The binder covered a patch of the sporulation protein YqfC, from Clostridia, formed by two stretches of strand and their adjoining loops. Isoleucines and a tyrosine gave this surface a largely nonpolar core, with polar and charged residues around it. The target sequence may represent only one domain of the protein.

Target sequence: MNLNQHSKNVQQKIAHYLDIPKEIILDLPKITLIGDIQLYIENHRGIIEYTSEKIRIAIAIGELEIGGEKLVIRNITREEMYLDGHIKSVQFNR

Starting binder, a minibinder of 91 residues: SKEMEELAEKLAERGVKKLKEKFGYEDWQLNFLKAAMKGPLKELPNLSAQKKFAELFEEYVEEQDEQAPVMEIFKAIDKIYEKAKEAAENQ

The starting binder met the patch through its second and fourth helices. From helix 2, W28, F32 and A35 lay along a surface running from target I47 to R78, while M71 and F74 of helix 4 reached target residues from Y50 to N75. Binder E26, in a loop, formed a salt bridge with target R78, and binder E43 sat near the like charge of target E53.

All structures and binding effects described here were computed, and none was measured in the laboratory. Each design made one or two swaps in the template, the best binder up to that point, and was judged against it. Swaps always refer to binder residues.

## N31L and M71N

In the starting template, N31 of helix 2 grazed target G46 and I47, and M71 of helix 4 rested on target N75. With N31L and M71N, the binder was predicted to rank far below the template. No reliable bound arrangement emerged. One swap removed a polar amide and the other shortened a nonpolar side chain into one, and either could have been responsible.

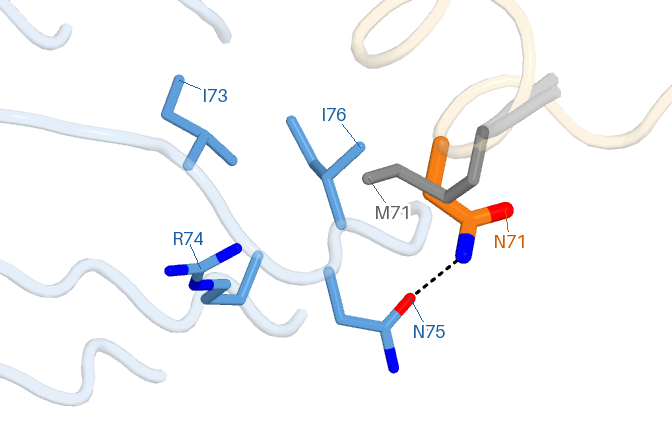
M71N is shown near target I73, R74, N75 and I76, with the old side chain in gray, the new one in orange and target residues in blue. Here and below, any dashes link polar atoms that lie close in one sampled model; the description keeps to bonds found in a majority of the models.

## W28L and A35E

Both positions lay in helix 2, where W28 covered target I76, T77 and R78, and A35 touched target I47. Under W28L and A35E, predicted binding was much worse. The complex could not be modelled with confidence. Leucine offers much less surface than tryptophan, and glutamate brings a charge toward an isoleucine, so both were plausible causes.

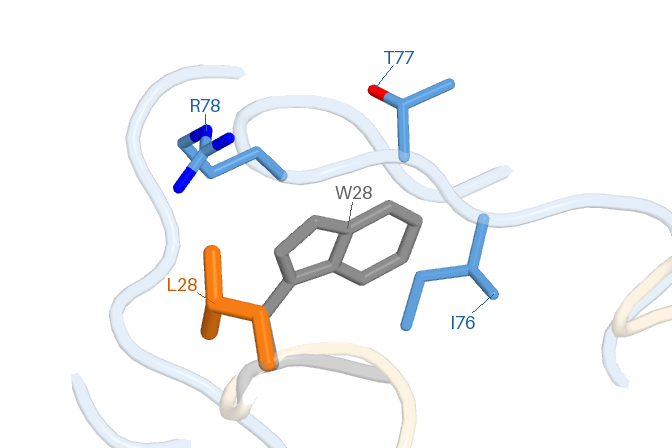
W28L is shown with target I76, T77 and R78, the variant laid onto the earlier design's pose.

## W28Y and A49S

This design put a smaller aromatic ring against target I76, T77 and R78, and also changed A49, a helix 3 residue with no lasting target contact. W28Y with A49S was flagged as probably looser than the template. Y28 kept the tryptophan's partners, and S49 stayed clear of the target. Binder F32 gained target Y50 and E43 moved away from target E53, but helix 4 lost its contacts with target N75 and I73. The smaller ring may have seated the binder differently, although A49S could have contributed.

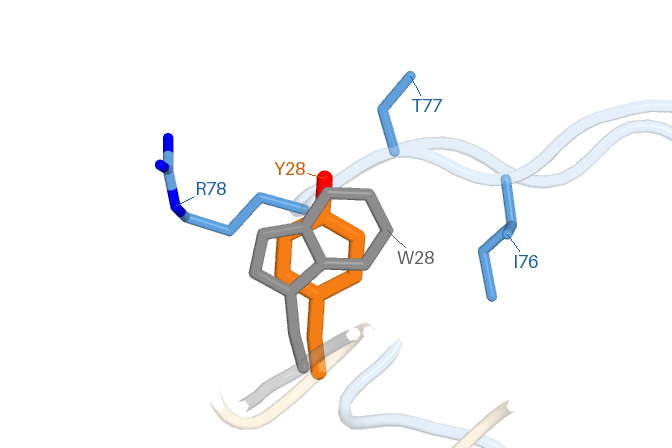
W28Y is shown against target I76, T77 and R78.

## W28M

Here the only swap replaced the tryptophan on target I76, T77 and R78 with methionine. In the W28M variant, predicted recognition of the target was far poorer than in the template. The binder found no convincing placement. Nonpolar character alone thus appeared insufficient, and the site probably required a broad, rigid ring.

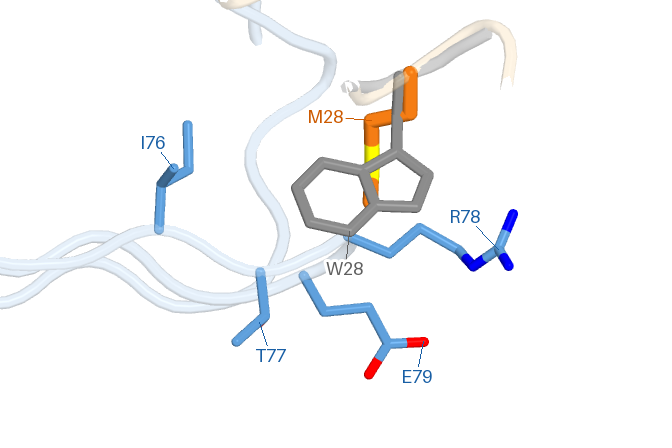
W28M is shown with target I76, T77, R78 and E79, the variant laid onto the earlier design's pose.

## W28R and A35K

Positive charges replaced W28, which lay over target I76 to R78, and A35, which met target I47. With W28R and A35K, the binder was expected to rank well below the template. Its position on the target was left uncertain. Arginine may have been repelled by target R78, and lysine would suit an isoleucine surface poorly, but their effects could not be separated.

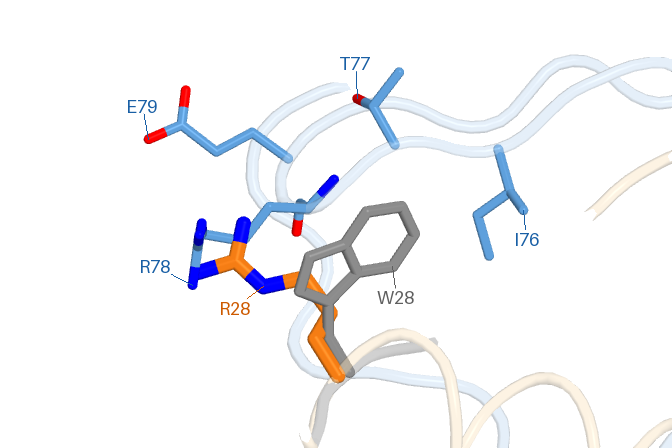
W28R is shown with target I76, T77, R78 and E79, the variant laid onto the earlier design's pose.

## Y81R

Binder Y81 belonged to helix 4 and had no persistent contact with the target. Under Y81R, predicted binding was better, and this design became the template. The arginine made no stable contact either, so the interface did not explain the gain. An effect on the binder's own fold or overall charge was possible.

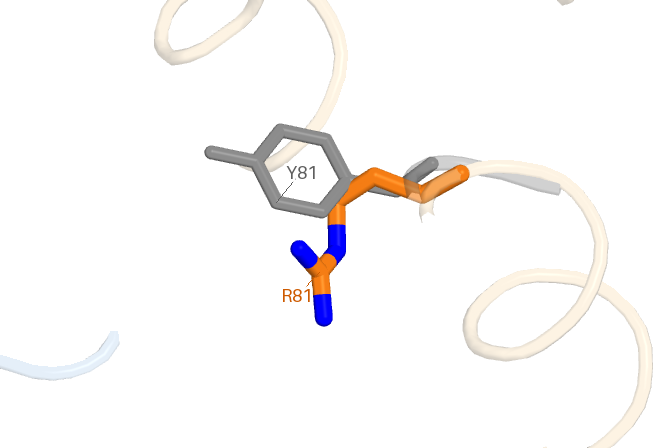
Y81R is shown with no target residue close enough to be drawn.

## K75N

Binder K75, also in helix 4, likewise had no regular partner on the target. K75N came out as probably indistinguishable from the template in binding, and was not carried forward. The asparagine also stayed out of contact, which suggested that this charge mattered little to the interface.

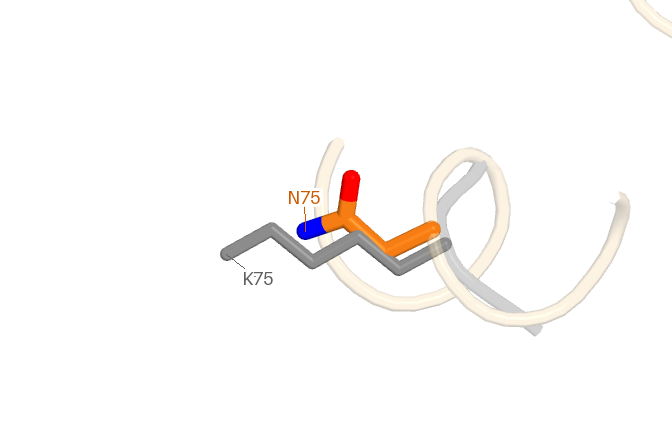
K75N is shown with no target residue near enough to appear.

## F32M

F32 of helix 2 sat against a cluster of target isoleucines, I47, I73 and I76. In the F32M variant, modelled recognition was much poorer than in the template. No dependable complex was obtained. The flat phenyl ring probably bridged the cluster in a way that a narrow, flexible side chain could not.

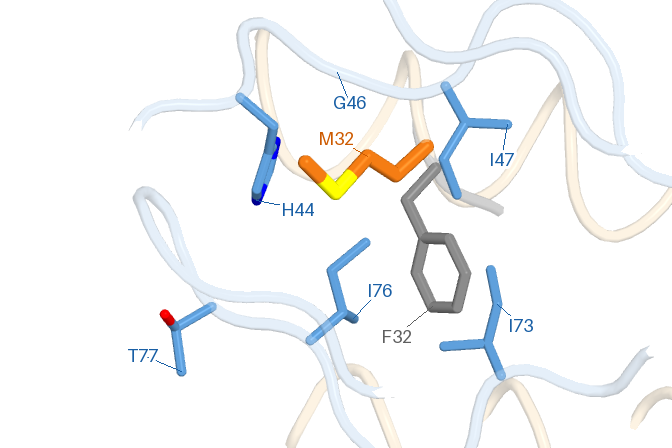
F32M is shown among target H44, G46, I47, I73, I76 and T77.

## W28H

Histidine took the place of the tryptophan lying across target I76, T77 and R78. With W28H, the binder fell far below the template in predicted binding. It lacked a well-defined bound position. Aromaticity alone was apparently not enough, perhaps because the histidine ring is too small and polar to cover this stretch.

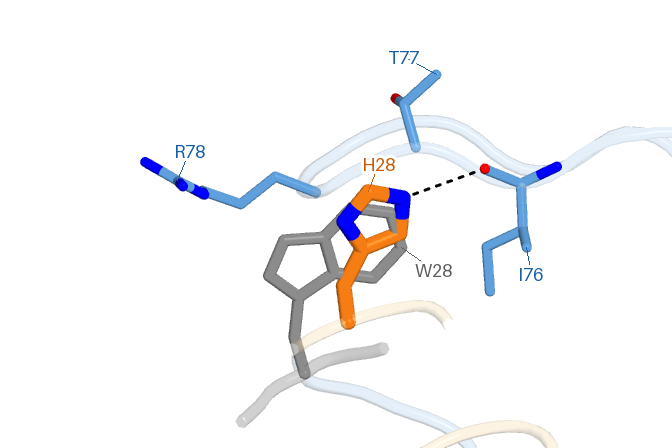
W28H is shown beside target I76, T77 and R78.

## A36Y and F74N

A36 of helix 2 only brushed target Y50, whereas F74 of helix 4 pressed on target Y50 and I73. Under A36Y and F74N, binding was computed to be worse. Binder Y36 and F32 both came to rest on target Y50, but the new asparagine held no contact and binder M71 lost target N75. The added packing from helix 2 seemingly did not offset the looser hold of helix 4, though neither swap was tested alone.

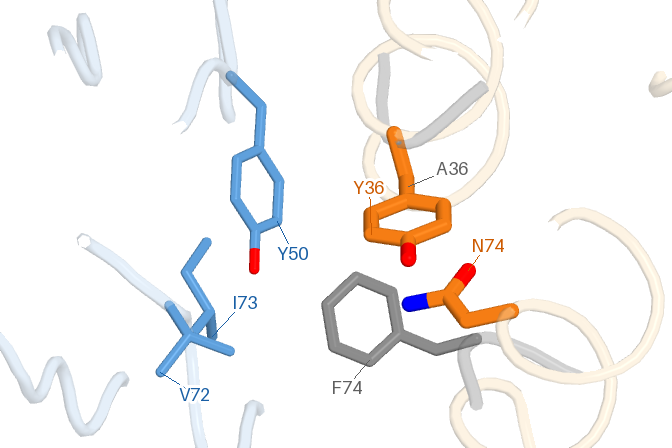
F74N and A36Y are shown with target Y50, V72 and I73.

## F32R

This swap exchanged the phenylalanine on target I47, I73 and I76 for arginine. F32R was flagged as probably much looser than the template. The modelling gave no trustworthy placement. Besides removing the ring, the swap would have put a charge among nonpolar side chains that could not compensate for its loss of water.

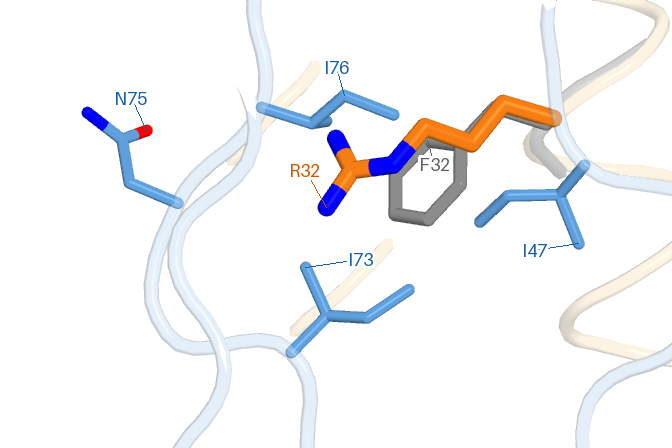
F32R is shown with target I47, I73, N75 and I76, the variant laid onto the earlier design's pose.

## A35I and K42A

Within helix 2, A35 reached only target I47, and K42 had no sustained target contact. In the variant with A35I and K42A, predicted recognition improved over the template, and both swaps were carried forward. I35 retained target I47 and extended along the strand to I48, E49 and Y50, while A42 remained out of contact. The isoleucine probably filled space that alanine had left open, although a contribution from K42A could not be excluded.

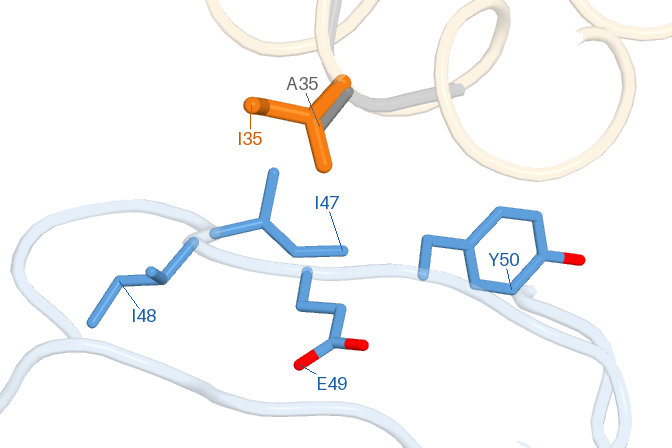
A35I is shown against target I47, I48, E49 and Y50.

## F32L

Leucine replaced the phenylalanine that spanned target I47, I73 and I76. With F32L, the binder was predicted to rank far below the template. Its docking could not be established with confidence. As with methionine, a nonpolar side chain was not sufficient, which pointed to the size and flatness of the ring.

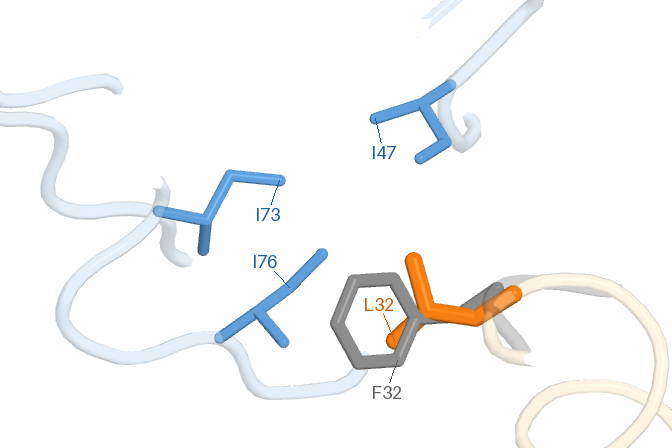
F32L is shown with target I47, I73 and I76.

## W28S and F32M

Two aromatic residues of helix 2 changed together, W28 on target I76 to R78 and F32 on the isoleucine cluster. Under W28S and F32M, expected binding was far worse. No credible bound structure resulted. F32M alone had done as much in an earlier template, so this design said little about serine itself.

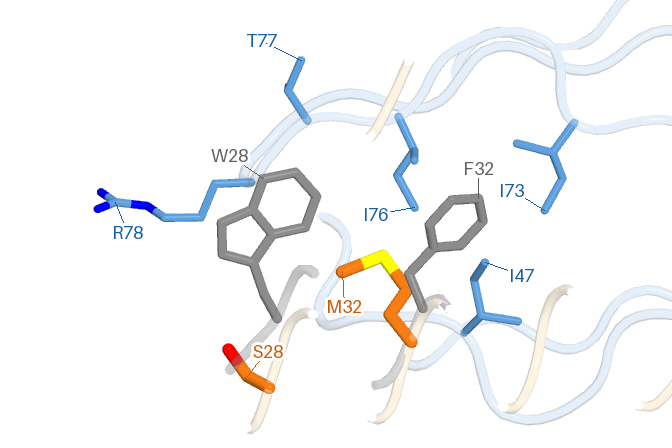
F32M and W28S are shown with target I47, I73, I76, T77 and R78.

## M71I and F74E

In helix 4, M71 leaned on target N75, and F74 on target Y50 and I73. M71I with F74E was judged probably looser than the template. Binder I71 contacted target R74 and N75, and binder F32 and A36 settled on target Y50. The glutamate formed a hydrogen bond to that tyrosine but gave up the ring's packing. A polar bond was probably a poor exchange for buried nonpolar surface, although the share of M71I was unknown.

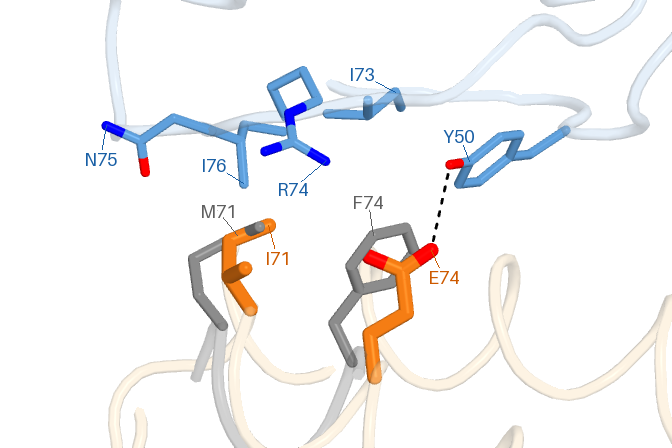
M71I and F74E are shown with target Y50, I73, R74, N75 and I76.

## F74L

This design changed only binder F74, the ring against target Y50 and I73. In the F74L variant, computed recognition was poorer than in the template. Leucine kept target Y50, which binder A36 now also touched, but did not reach target I73. Asparagine and glutamate had lost that isoleucine too, suggesting that phenylalanine was favored for spanning both residues.

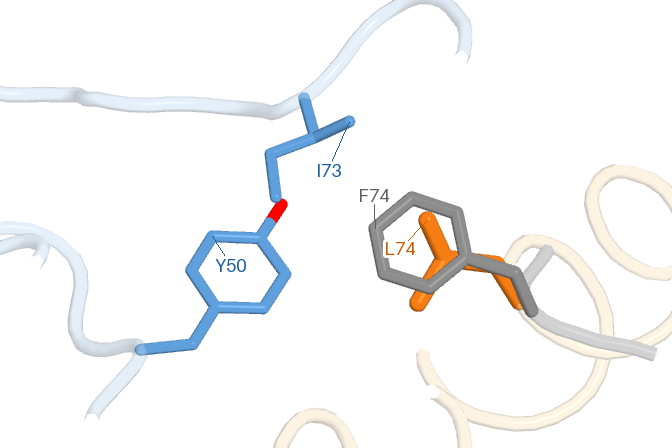
F74L is shown with target Y50 and I73.

## I35Y and E43S

In helix 2, I35 lay along target I47 to Y50, and E43 sat close to the like-charged target E53. With I35Y and E43S, the binder was expected to rank far below the template. Y35 touched only target I47 and I48, and S43 had no steady partner. Any relief of charge repulsion was evidently outweighed, perhaps because tyrosine fitted the strand poorly, though losing the glutamate may have had its own cost.

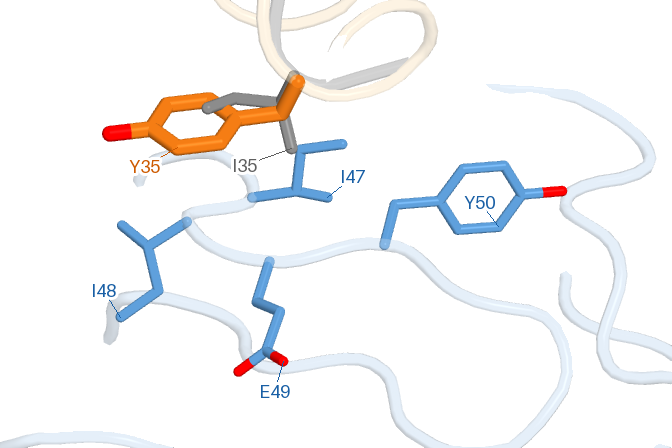
I35Y is shown against target I47, I48, E49 and Y50.

## E43D and M71F

These swaps shortened the acidic side chain near target E53 and put a ring in place of the methionine on target N75. Under E43D and M71F, predicted binding was much worse. The binder could not be positioned reliably. A rigid ring may have crowded the target strand, but there were no dependable contacts to assign the loss to either swap.

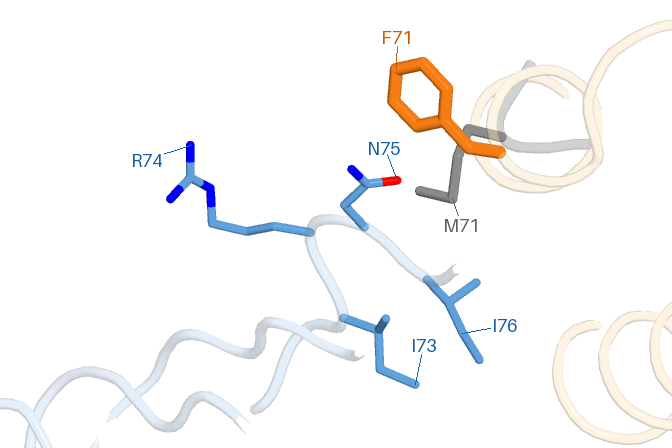
M71F is shown near target I73, R74, N75 and I76.

## P40L and V70L

Neither P40 in helix 2 nor V70 in helix 4 made consistent contact with the target. P40L with V70L was flagged as probably tighter than the template, and both swaps were kept. Binder L40 and A36 packed against target Y50, while L70 just reached target I76. Binder E43 now rested on target T51 and hydrogen-bonded to the backbone of target S52, whereas binder N31 lost a hydrogen bond to the backbone of target I47. Replacing proline may have both added nonpolar surface and let helix 2 settle closer, but the two swaps were not separated.

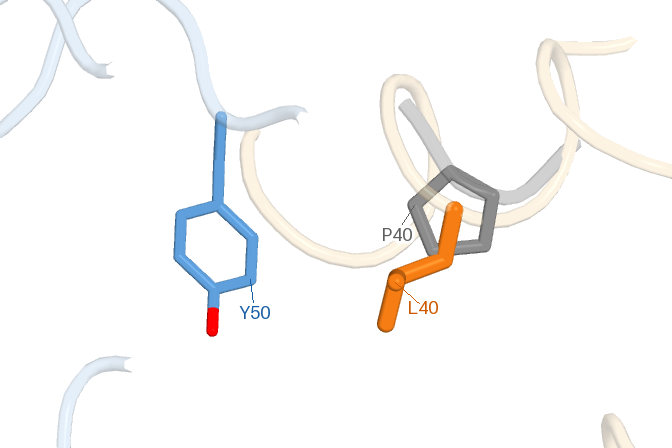
P40L is shown beside target Y50.

## The resulting binder

The best design overall carried A35I, P40L, K42A, V70L and Y81R. It was predicted to bind far better than the starting binder, and its interface was modelled with confidence.

Final sequence: SKEMEELAEKLAERGVKKLKEKFGYEDWQLNFLKIAMKGLLAELPNLSAQKKFAELFEEYVEEQDEQAPLMEIFKAIDKIREKAKEAAENQ

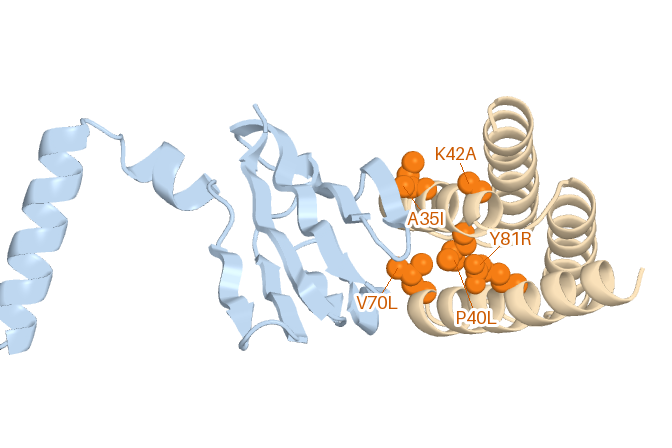
The whole final complex is shown with the target in pale blue, the binder in pale orange and the side chains that differ from the start as orange spheres.

The predictions favored a binder anchored by aromatic side chains: tryptophan at position 28 over target I76, T77 and R78, phenylalanine at 32 on target I47, I73 and I76, and phenylalanine at 74 across target Y50 and I73. Every design that altered one of these was predicted to bind less well, with the largest losses at 28 and 32.

Around these anchors, the predictions favored moderately sized nonpolar residues, with isoleucine at 35 along target I47 to E49 and leucine at 40 beside A36 on target Y50. Methionine was retained at 71 against target N75, as was glutamate at 43, which ended up hydrogen-bonded to target S52. Evidence at these positions came only from paired swaps, and the benefit of arginine at 81 remained unexplained. On the same predicted basis, a binder for this surface should avoid smaller or aliphatic substitutes for the anchoring rings, charges against the target's isoleucines, and probably a bulky ring at 35 or 71.